Scientist: The target is an archaeal metallopeptidase domain-containing protein, possibly just one domain of it: METPQNNMDVSESLDRSFNFSEVFQLVKRSVKTSIGRRRTGLMLGLADLPDYIGAFHQMGSNFIVMNRSLLDQITHLAKDRRYINAYVFYTLLHEYLHTLGYADEGDVRRLTRQICSRILGPDHPATRLAVDGPAVMFPEITFQHHGESRSRRLPKFEIVREFEKEYRSYVA

The starting design is a 77-residue minibinder: SKKPKLYLFFFDEKKEKALGSKGIKKVEEMIFNSMEDIQKIVIKTDKEKLKKADEDEKETIKNNIKRYTELLKLLQQ

The two are predicted to dock like this:
């Protein structure tokens, strides 16, 4: 039997996270706990995208790409690391569900809200992001058209090292 | 030929509507133009990790390299 303490620890662990790998492990644990699904072998990339795009995932690939330009703005605007971690958790959770085969955006948004609410509680910033949207939490972010006028290719693509703790896991 | 589906995560649904289908297509095209290069980088990264992997990591990394090399072939068509 899982103990109630394990589920309650995810919120505190998320708030104390310092990197993408720690946040993503909590995403995977939260999804496994909530709906019984998981996968491995994913990488995270960063690239500059227009500010209205938070991330993307191409069906069948083994990577998620987050918008570095937008994440940098959120890092400057957030009250503290708790809110940065919440944004990353929320964004990765959404795309991770797509990597598991959930194709419908409405279903993924609903699952994201349900998982955040169940695992983190109704008042956690990640739950507020899932319910209210990130534009409500970060109203200073402005609409821009960087991708339309500047480049035919994604600029400054890079891989985040240590994203999954790279296939090293305590199995069971 | 046929491009794999792209899941875009929008910062705000209201801003998605303001952008319109033409603006969305431009973002998608920029991403698709980069996808072959991205996949090559991802495969190279996995090959580098395989060199340092311990035994319980090796099978997963090898399977990823195999699977995503096949995806790269599709992107190159």
């Amino acid at each position: 039997m899982e103990t109630p303490q394990n589920n309650m620890d995810v919120s505190e662990s998320l708030d104390r996270s310092f990197n993408f790998s720690e946040v993503f492990q909590l995403v995977k644990r939260s999804v496994k706990t909530s709906i019984g699904r998981r996968r491995t072998g994913l990488m995270l990339g960063l690239a500059d995208l227009p500010d209205y795009i938070g991330a993307f995932h191409q069906m069948g690939s083994n990577f998620i790409v987050m918008n570095r330009s937008l994440l940098d703005q959120i890092t400057h605007l957030a009250k503290d690391r708790r809110y940065i971690n919440a944004y990353v958790f929320y964004t990765l959770l959404h795309e991770y569900l797509h990597t598991l085969g959930y194709a419908d955006e409405g279903d993924v948004r609903r699952l994201t809200r349900q998982i955040c609410s169940r695992i983190l509680g109704p008042d956690h910033p990640a739950t507020r992001l899932a319910v209210d949207g990130p534009a409500v939490m970060f109203p200073e972010i402005t609409f821009q058209h960087h991708g339309e006028s500047r480049s035919r290719r994604l600029p400054k693509f890079e891989i985040v090292r240590e994203f999954e703790k790279e296939y090293r896991s305590y199995v069971a | 030929s046929k491009k794999p589906k792209l899941y875009l995560f929008f910062f705000d649904e209201k801003k998605e509507k303001a952008l319109g289908s033409k603006g969305i297509k431009k973002v998608e095209e920029m991403i698709f133009n980069s996808m072959e290069d991205i996949q090559k980088i991802v495969i190279k990264t996995d090959k580098e990790k395989l060199k340092k992997a311990d035994e319980d990591e090796k099978e997963t990394i090898k399977n990823n390299i195999k699977r995503y090399t096949e995806l790269l072939k599709l992107l190159q068509q």

How does it sit?

Colleague: Every structure here is modelled, and every effect on binding comes from a computed interface score rather than a measurement. The binder's strand, Leu6 to Phe10, pairs with the target strand around Gly54 to His57. Just beyond it, binder Phe11 nestles among target residues including Tyr52, Leu70 and Tyr87. The binder's second helix lies across target Phe56, Phe63, Leu154 and Phe157, while its first and third helices add further contacts.

Scientist: What does L19F+I38V do? Binder Leu19, in the first helix, touches target Tyr52, and Ile38, in the second, meets target Phe63 and Phe157.

Colleague: The variant is a poorer predicted binder. Both new side chains keep those partners, though binder Ile31 loses target Leu49. Valine may fill its space less well, or phenylalanine may crowd its own; the pair cannot tell us which.

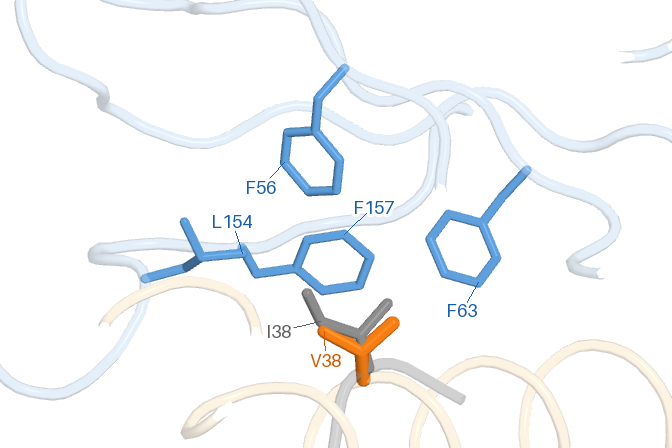
I38V beside target Phe56, Phe63, Leu154 and Phe157, with the old side chain gray, the new one orange and target residues blue. Dashes in these pictures mark polar contacts in a single prediction; the text counts only contacts that most of the models share.

Scientist: And L8D? Leu8, in the binder's strand, rests against target Ile53.

Colleague: Predicted affinity is far lower. Aspartate only grazes target Ala55, Phe56 and His57, and binder Phe9 loses its backbone hydrogen bonds to target Gly54 and Ala55. A charge in this hydrophobic spot probably disrupts the strand pairing.

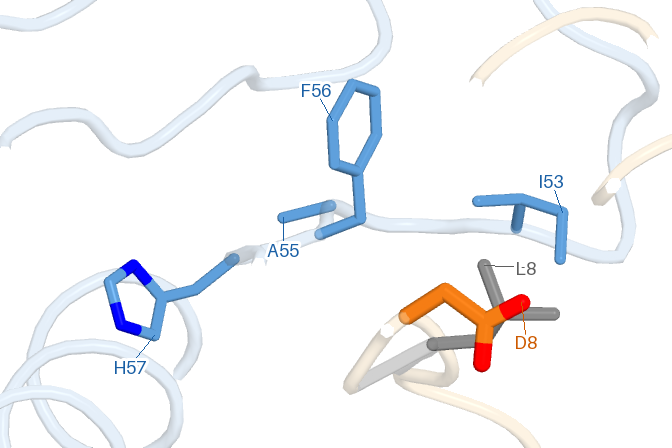
L8D with target Ile53, Ala55, Phe56 and His57.

Scientist: E57N+L71Q changes the binder's third helix, where Glu57 contacts target Tyr167 and Arg168, and Leu71 contacts target Ser61.

Colleague: That is computed to be unfavorable. Neither replacement holds a steady contact, the binder shifts, and its Ser34 loses a hydrogen bond to target Leu154. New contacts elsewhere, including a salt bridge from binder Asp46 to target Arg161, apparently fail to compensate.

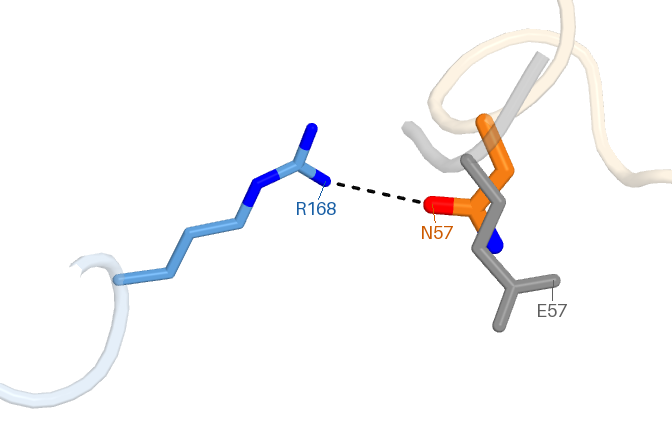
E57N near target Arg168, with the old binder laid onto the new pose.

Scientist: What about M30I+D54W? Met30, in the binder's second helix, lies against target Pro50 and Arg152 to Leu154. Binder Asp54 is a loop residue without a steady partner.

Colleague: It is far inferior by the score. Neither new residue engages the target, the pose moves, and the salt bridge from binder Asp37 to target Arg153 disappears. Branched isoleucine may lack methionine's reach, though the tryptophan could also contribute.

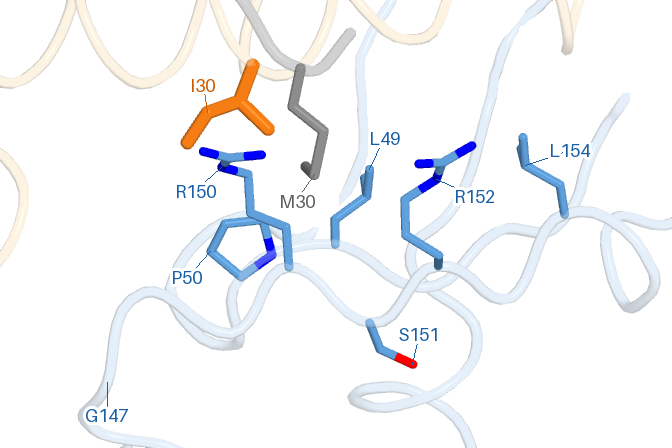
M30I with target residues including Leu49, Pro50, Arg152 and Leu154.

Scientist: P4N replaces a binder loop proline that touches target Gln58.

Colleague: Predicted affinity is about the same. Asparagine keeps that contact and hydrogen-bonds to the backbone of target Met59, while binder Leu6 loses target Phe56. The gain and loss may cancel.

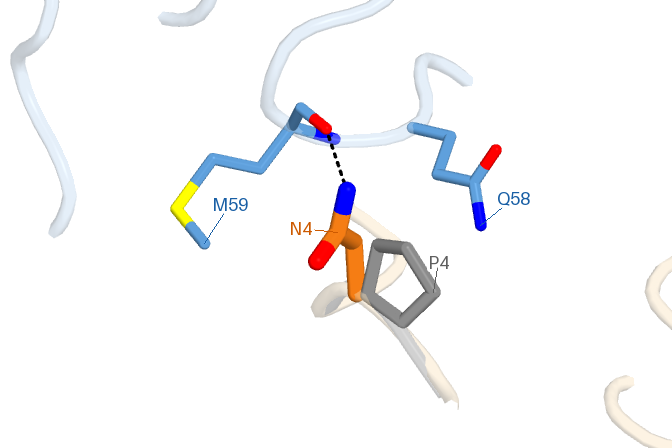
P4N beside target Gln58 and Met59.

Scientist: P4F+E13N changes that proline along with Glu13, which forms a salt bridge from the binder's first helix to target Arg109.

Colleague: The score hardly moves. Phenylalanine just brushes target Gln58, and asparagine has no lasting contact, suggesting that the salt bridge is dispensable.

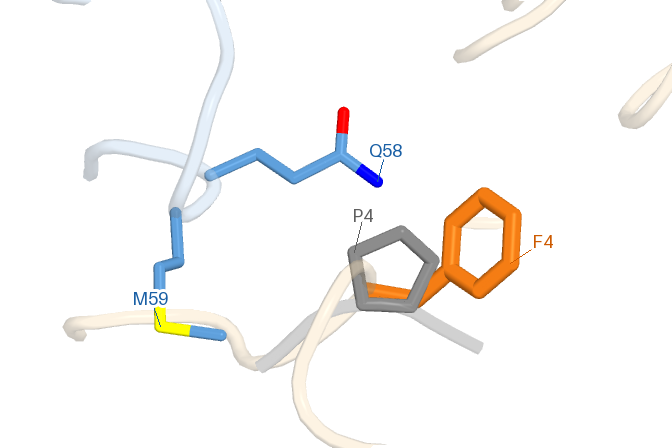
P4F beside target Gln58 and Met59.

Scientist: And P4K+L8A, at the binder positions touching target Gln58 and Ile53?

Colleague: It is predicted to destabilize the complex greatly. Lysine still meets target Gln58, but alanine loses target Ile53, and binder Phe9 no longer packs against target Ala55. Since position 4 tolerates other residues, I suspect the loss of leucine's hydrophobic bulk, although L8A is not isolated here.

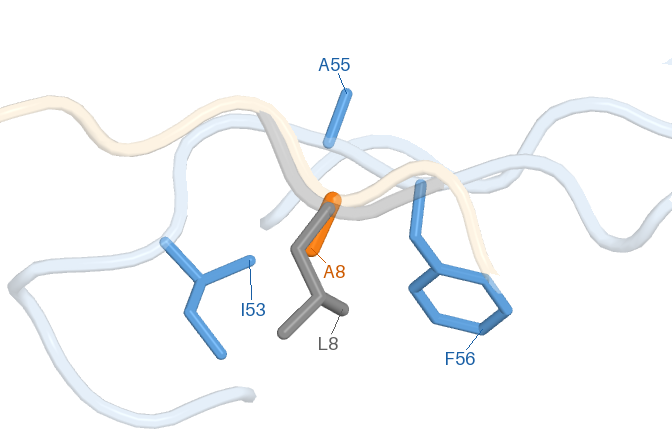
L8A with target Ile53, Ala55 and Phe56.

Scientist: F9Y adds a hydroxyl to the binder strand's ring that sits against target Ala55, Tyr90, Thr91 and His94.

Colleague: It is an equivalent predicted binder. Tyrosine preserves the strand pairing, hydrogen-bonds to target Tyr90 and reaches target Pro134, but leaves Thr91. The new bond may only repay the cost of taking the hydroxyl out of water.

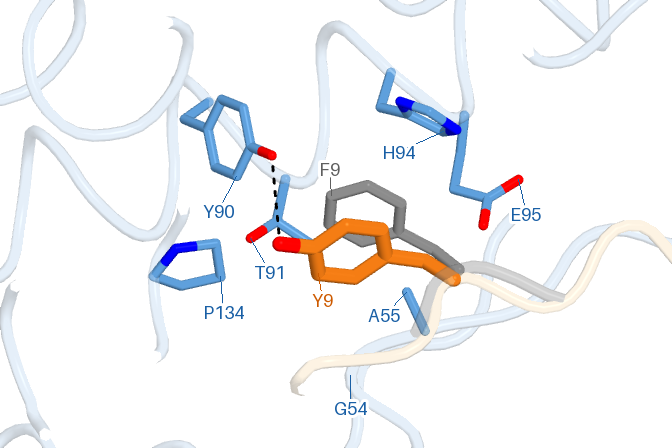
F9Y among target residues including Ala55, Tyr90, His94 and Pro134.

Scientist: I31V+Q39M falls in the binder's second helix. Ile31 contacts target Leu49, Phe56 and Leu154, while Gln39 skims target Phe63.

Colleague: It is computed to be roughly neutral. Valine retains only target Phe56, and methionine finds no steady partner. A smaller hydrophobic residue seems adequate at position 31.

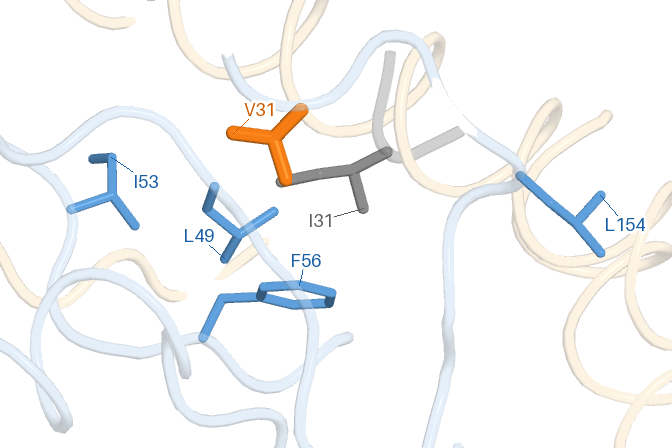
I31V with target Leu49, Ile53, Phe56 and Leu154.

Scientist: E13K+K49E reverses two charges. Binder Glu13 pairs with target Arg109, and binder Lys49 lightly touches target Met43 and Tyr167.

Colleague: Predicted affinity is essentially unchanged. The new lysine sits near the like charge of target Arg109, and the glutamate makes no stable contact. Neither charge appears decisive, perhaps because water screens them.

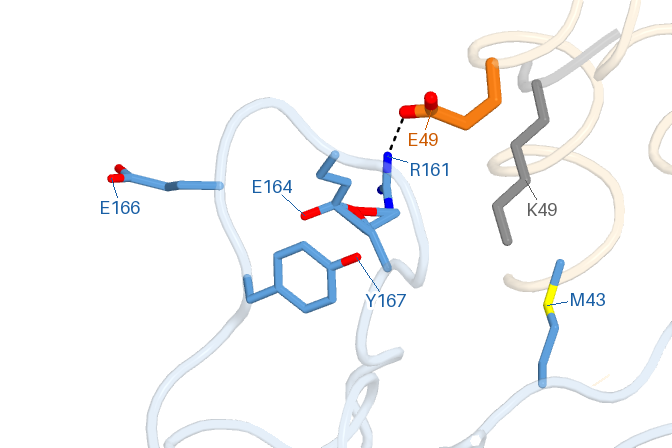
K49E near target Met43, Arg161, Glu164, Glu166 and Tyr167.

Scientist: How about E13Q+Q39Y? That again alters the binder's salt bridge to target Arg109 and its glancing contact with target Phe63.

Colleague: This is superior by the score and replaces the start as the best design so far. Binder Tyr39 lies against target Phe63 and hydrogen-bonds to target Gln58, while binder Gln13 scarcely reaches target Arg109. A ring with a polar tip plausibly suits this mixed surface better than methionine does, but neither mutation is tested alone.

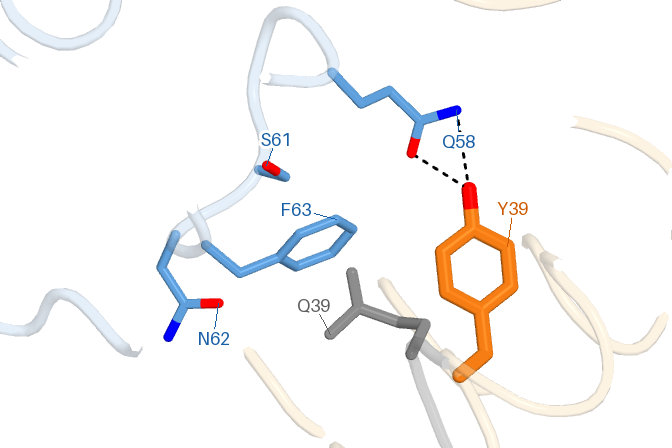
Q39Y with target Gln58, Ser61, Asn62 and Phe63.

Scientist: On that background, what does K15I do? Lys15, in the binder's first helix, leans on target Tyr52.

Colleague: The two designs are about level by the score. Isoleucine keeps target Tyr52 and adds Phe143, so extra hydrophobic contact here seems to offer little.

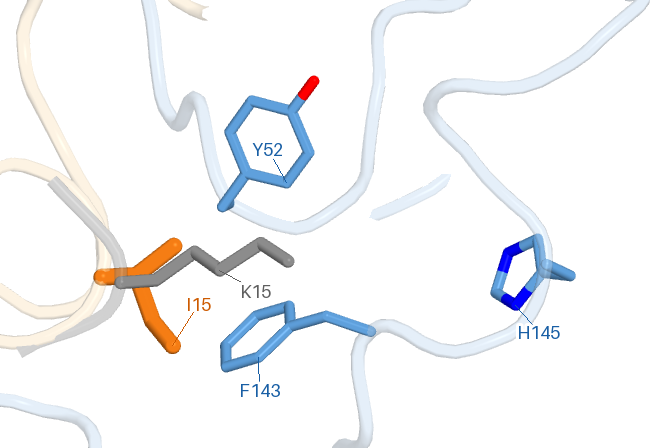
K15I near target Tyr52, Phe143 and His145.

Scientist: And K3Y+L75Y? Neither Lys3, in the binder's opening loop, nor Leu75, in its third helix, has a steady target contact.

Colleague: Predicted affinity is higher, and both mutations are carried forward. Binder Tyr75 hydrogen-bonds to target Gln58, which binder Tyr3 grazes. The backbone of binder Pro4 also bonds to that glutamine, and binder Tyr39 gains target Ser61. A richer network around the glutamine may explain the gain, though each tyrosine's share is unknown.

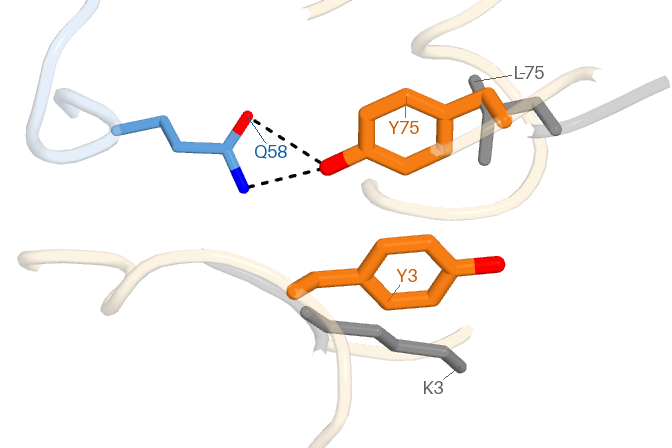
K3Y+L75Y around target Gln58.

Scientist: Y68S is in the binder's third helix. In the best design so far, Tyr68 contacts target Met43, Ser61, Asn62 and Phe63, and hydrogen-bonds to that asparagine's backbone.

Colleague: It is predicted to stabilize the complex, so it is kept. Serine barely reaches target Asn62. Binder Asp46 gains a hydrogen bond to that residue, while binder Asn64 and Arg67 lose theirs to target Asn62 and Gly60, respectively. The contacts do not explain the improvement; possibly the large ring was crowded.

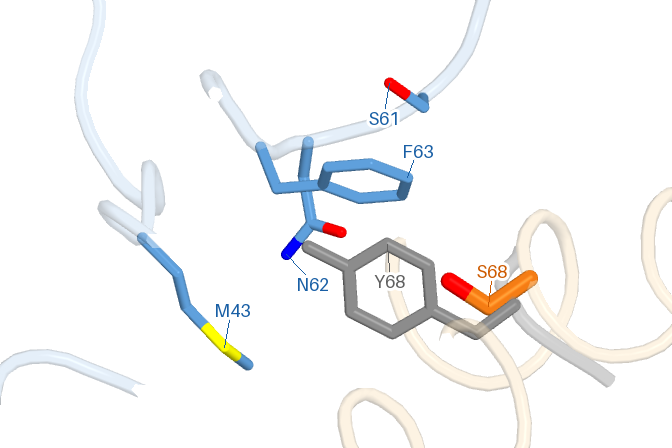
Y68S with target Met43, Ser61, Asn62 and Phe63.

Scientist: What about Y7S+F9V in the binder's strand? Tyr7 touches target His57, Met59, His98 and Ala103, and Phe9 touches target Ala55, Tyr90, Thr91 and His94.

Colleague: Predicted binding stays about the same. Serine contacts target His98, valine contacts target Ala55, His94 and Glu95, and both keep their backbone pairing. That pairing may matter more than the rings, although new contacts, such as a salt bridge from binder Glu16 to target Arg109, could be compensating.

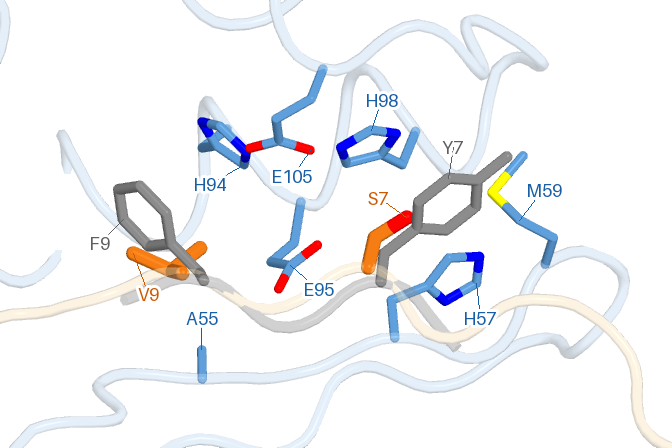
Y7S+F9V with target residues including Ala55, His57, His94, Glu95 and His98.

Scientist: And M30W+Y39H? Binder Met30 sits against target Pro50 and Arg152 to Leu154, while binder Tyr39 meets target Gln58, Ser61 and Phe63.

Colleague: There is no clear computed difference, so the best design so far stands. Tryptophan keeps most of methionine's partners, and histidine retains target Phe63 and the hydrogen bond to Gln58. Binder Asn33 loses its hydrogen bonds to target Arg152 and Arg153. Both replacements seem to cover much of their predecessors' roles.

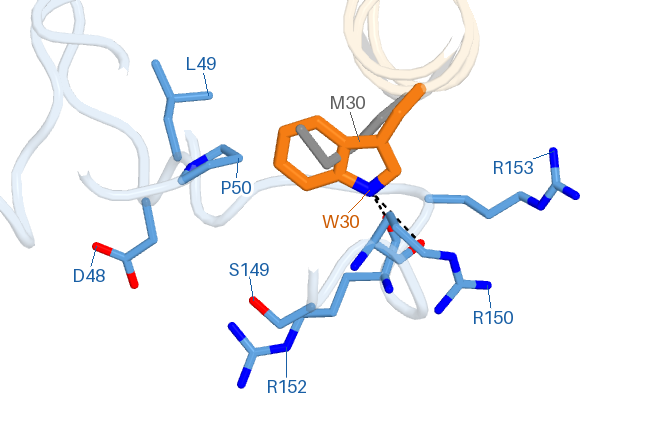
M30W among target residues including Leu49, Pro50, Arg152 and Arg153.

Scientist: Which design comes out best overall?

Colleague: The one carrying K3Y+E13Q+Q39Y+Y68S+L75Y. It is a far better predicted binder than the start, with a confidently modelled interface.

Its sequence is: SKYPKLYLFFFDQKKEKALGSKGIKKVEEMIFNSMEDIYKIVIKTDKEKLKKADEDEKETIKNNIKRSTELLKLYQQ

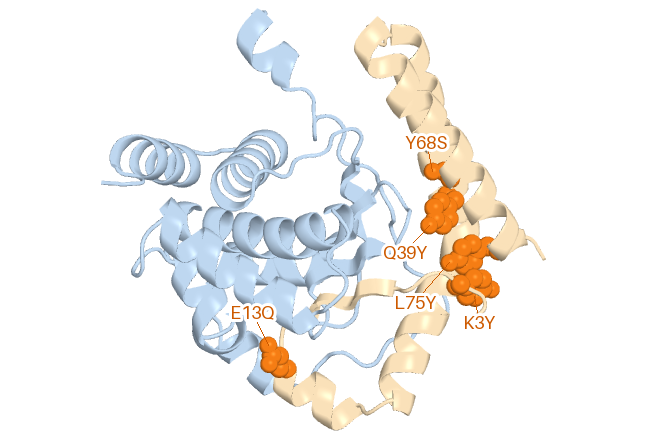
The whole final complex, with the target pale blue, the binder pale orange and side chains that differ from the start as orange spheres.

Scientist: So what does this target want from a binder?

Colleague: The predictions favor a strand paired with target Gly54 to His57, with a sizeable hydrophobic residue such as leucine at binder position 8. Binder positions 7 and 9 can shrink together while the pairing holds. Binder Phe11 is well surrounded in the models, though no variant tests it.

Along the binder's second helix, they favor a hydrophobic face, apparently with a long or large side chain at 30 and a ring capable of hydrogen bonding at 39. Tyrosines at binder positions 39 and 75 both reach target Gln58, although each arrives with another mutation. At binder position 68, serine is preferred to tyrosine, while positions 4, 13 and 15 are permissive.

They argue against aspartate at binder position 8 and, on the evidence of paired mutations, against alanine there, isoleucine at 30, L19F+I38V, and giving up the contacts at 57 and 71 together.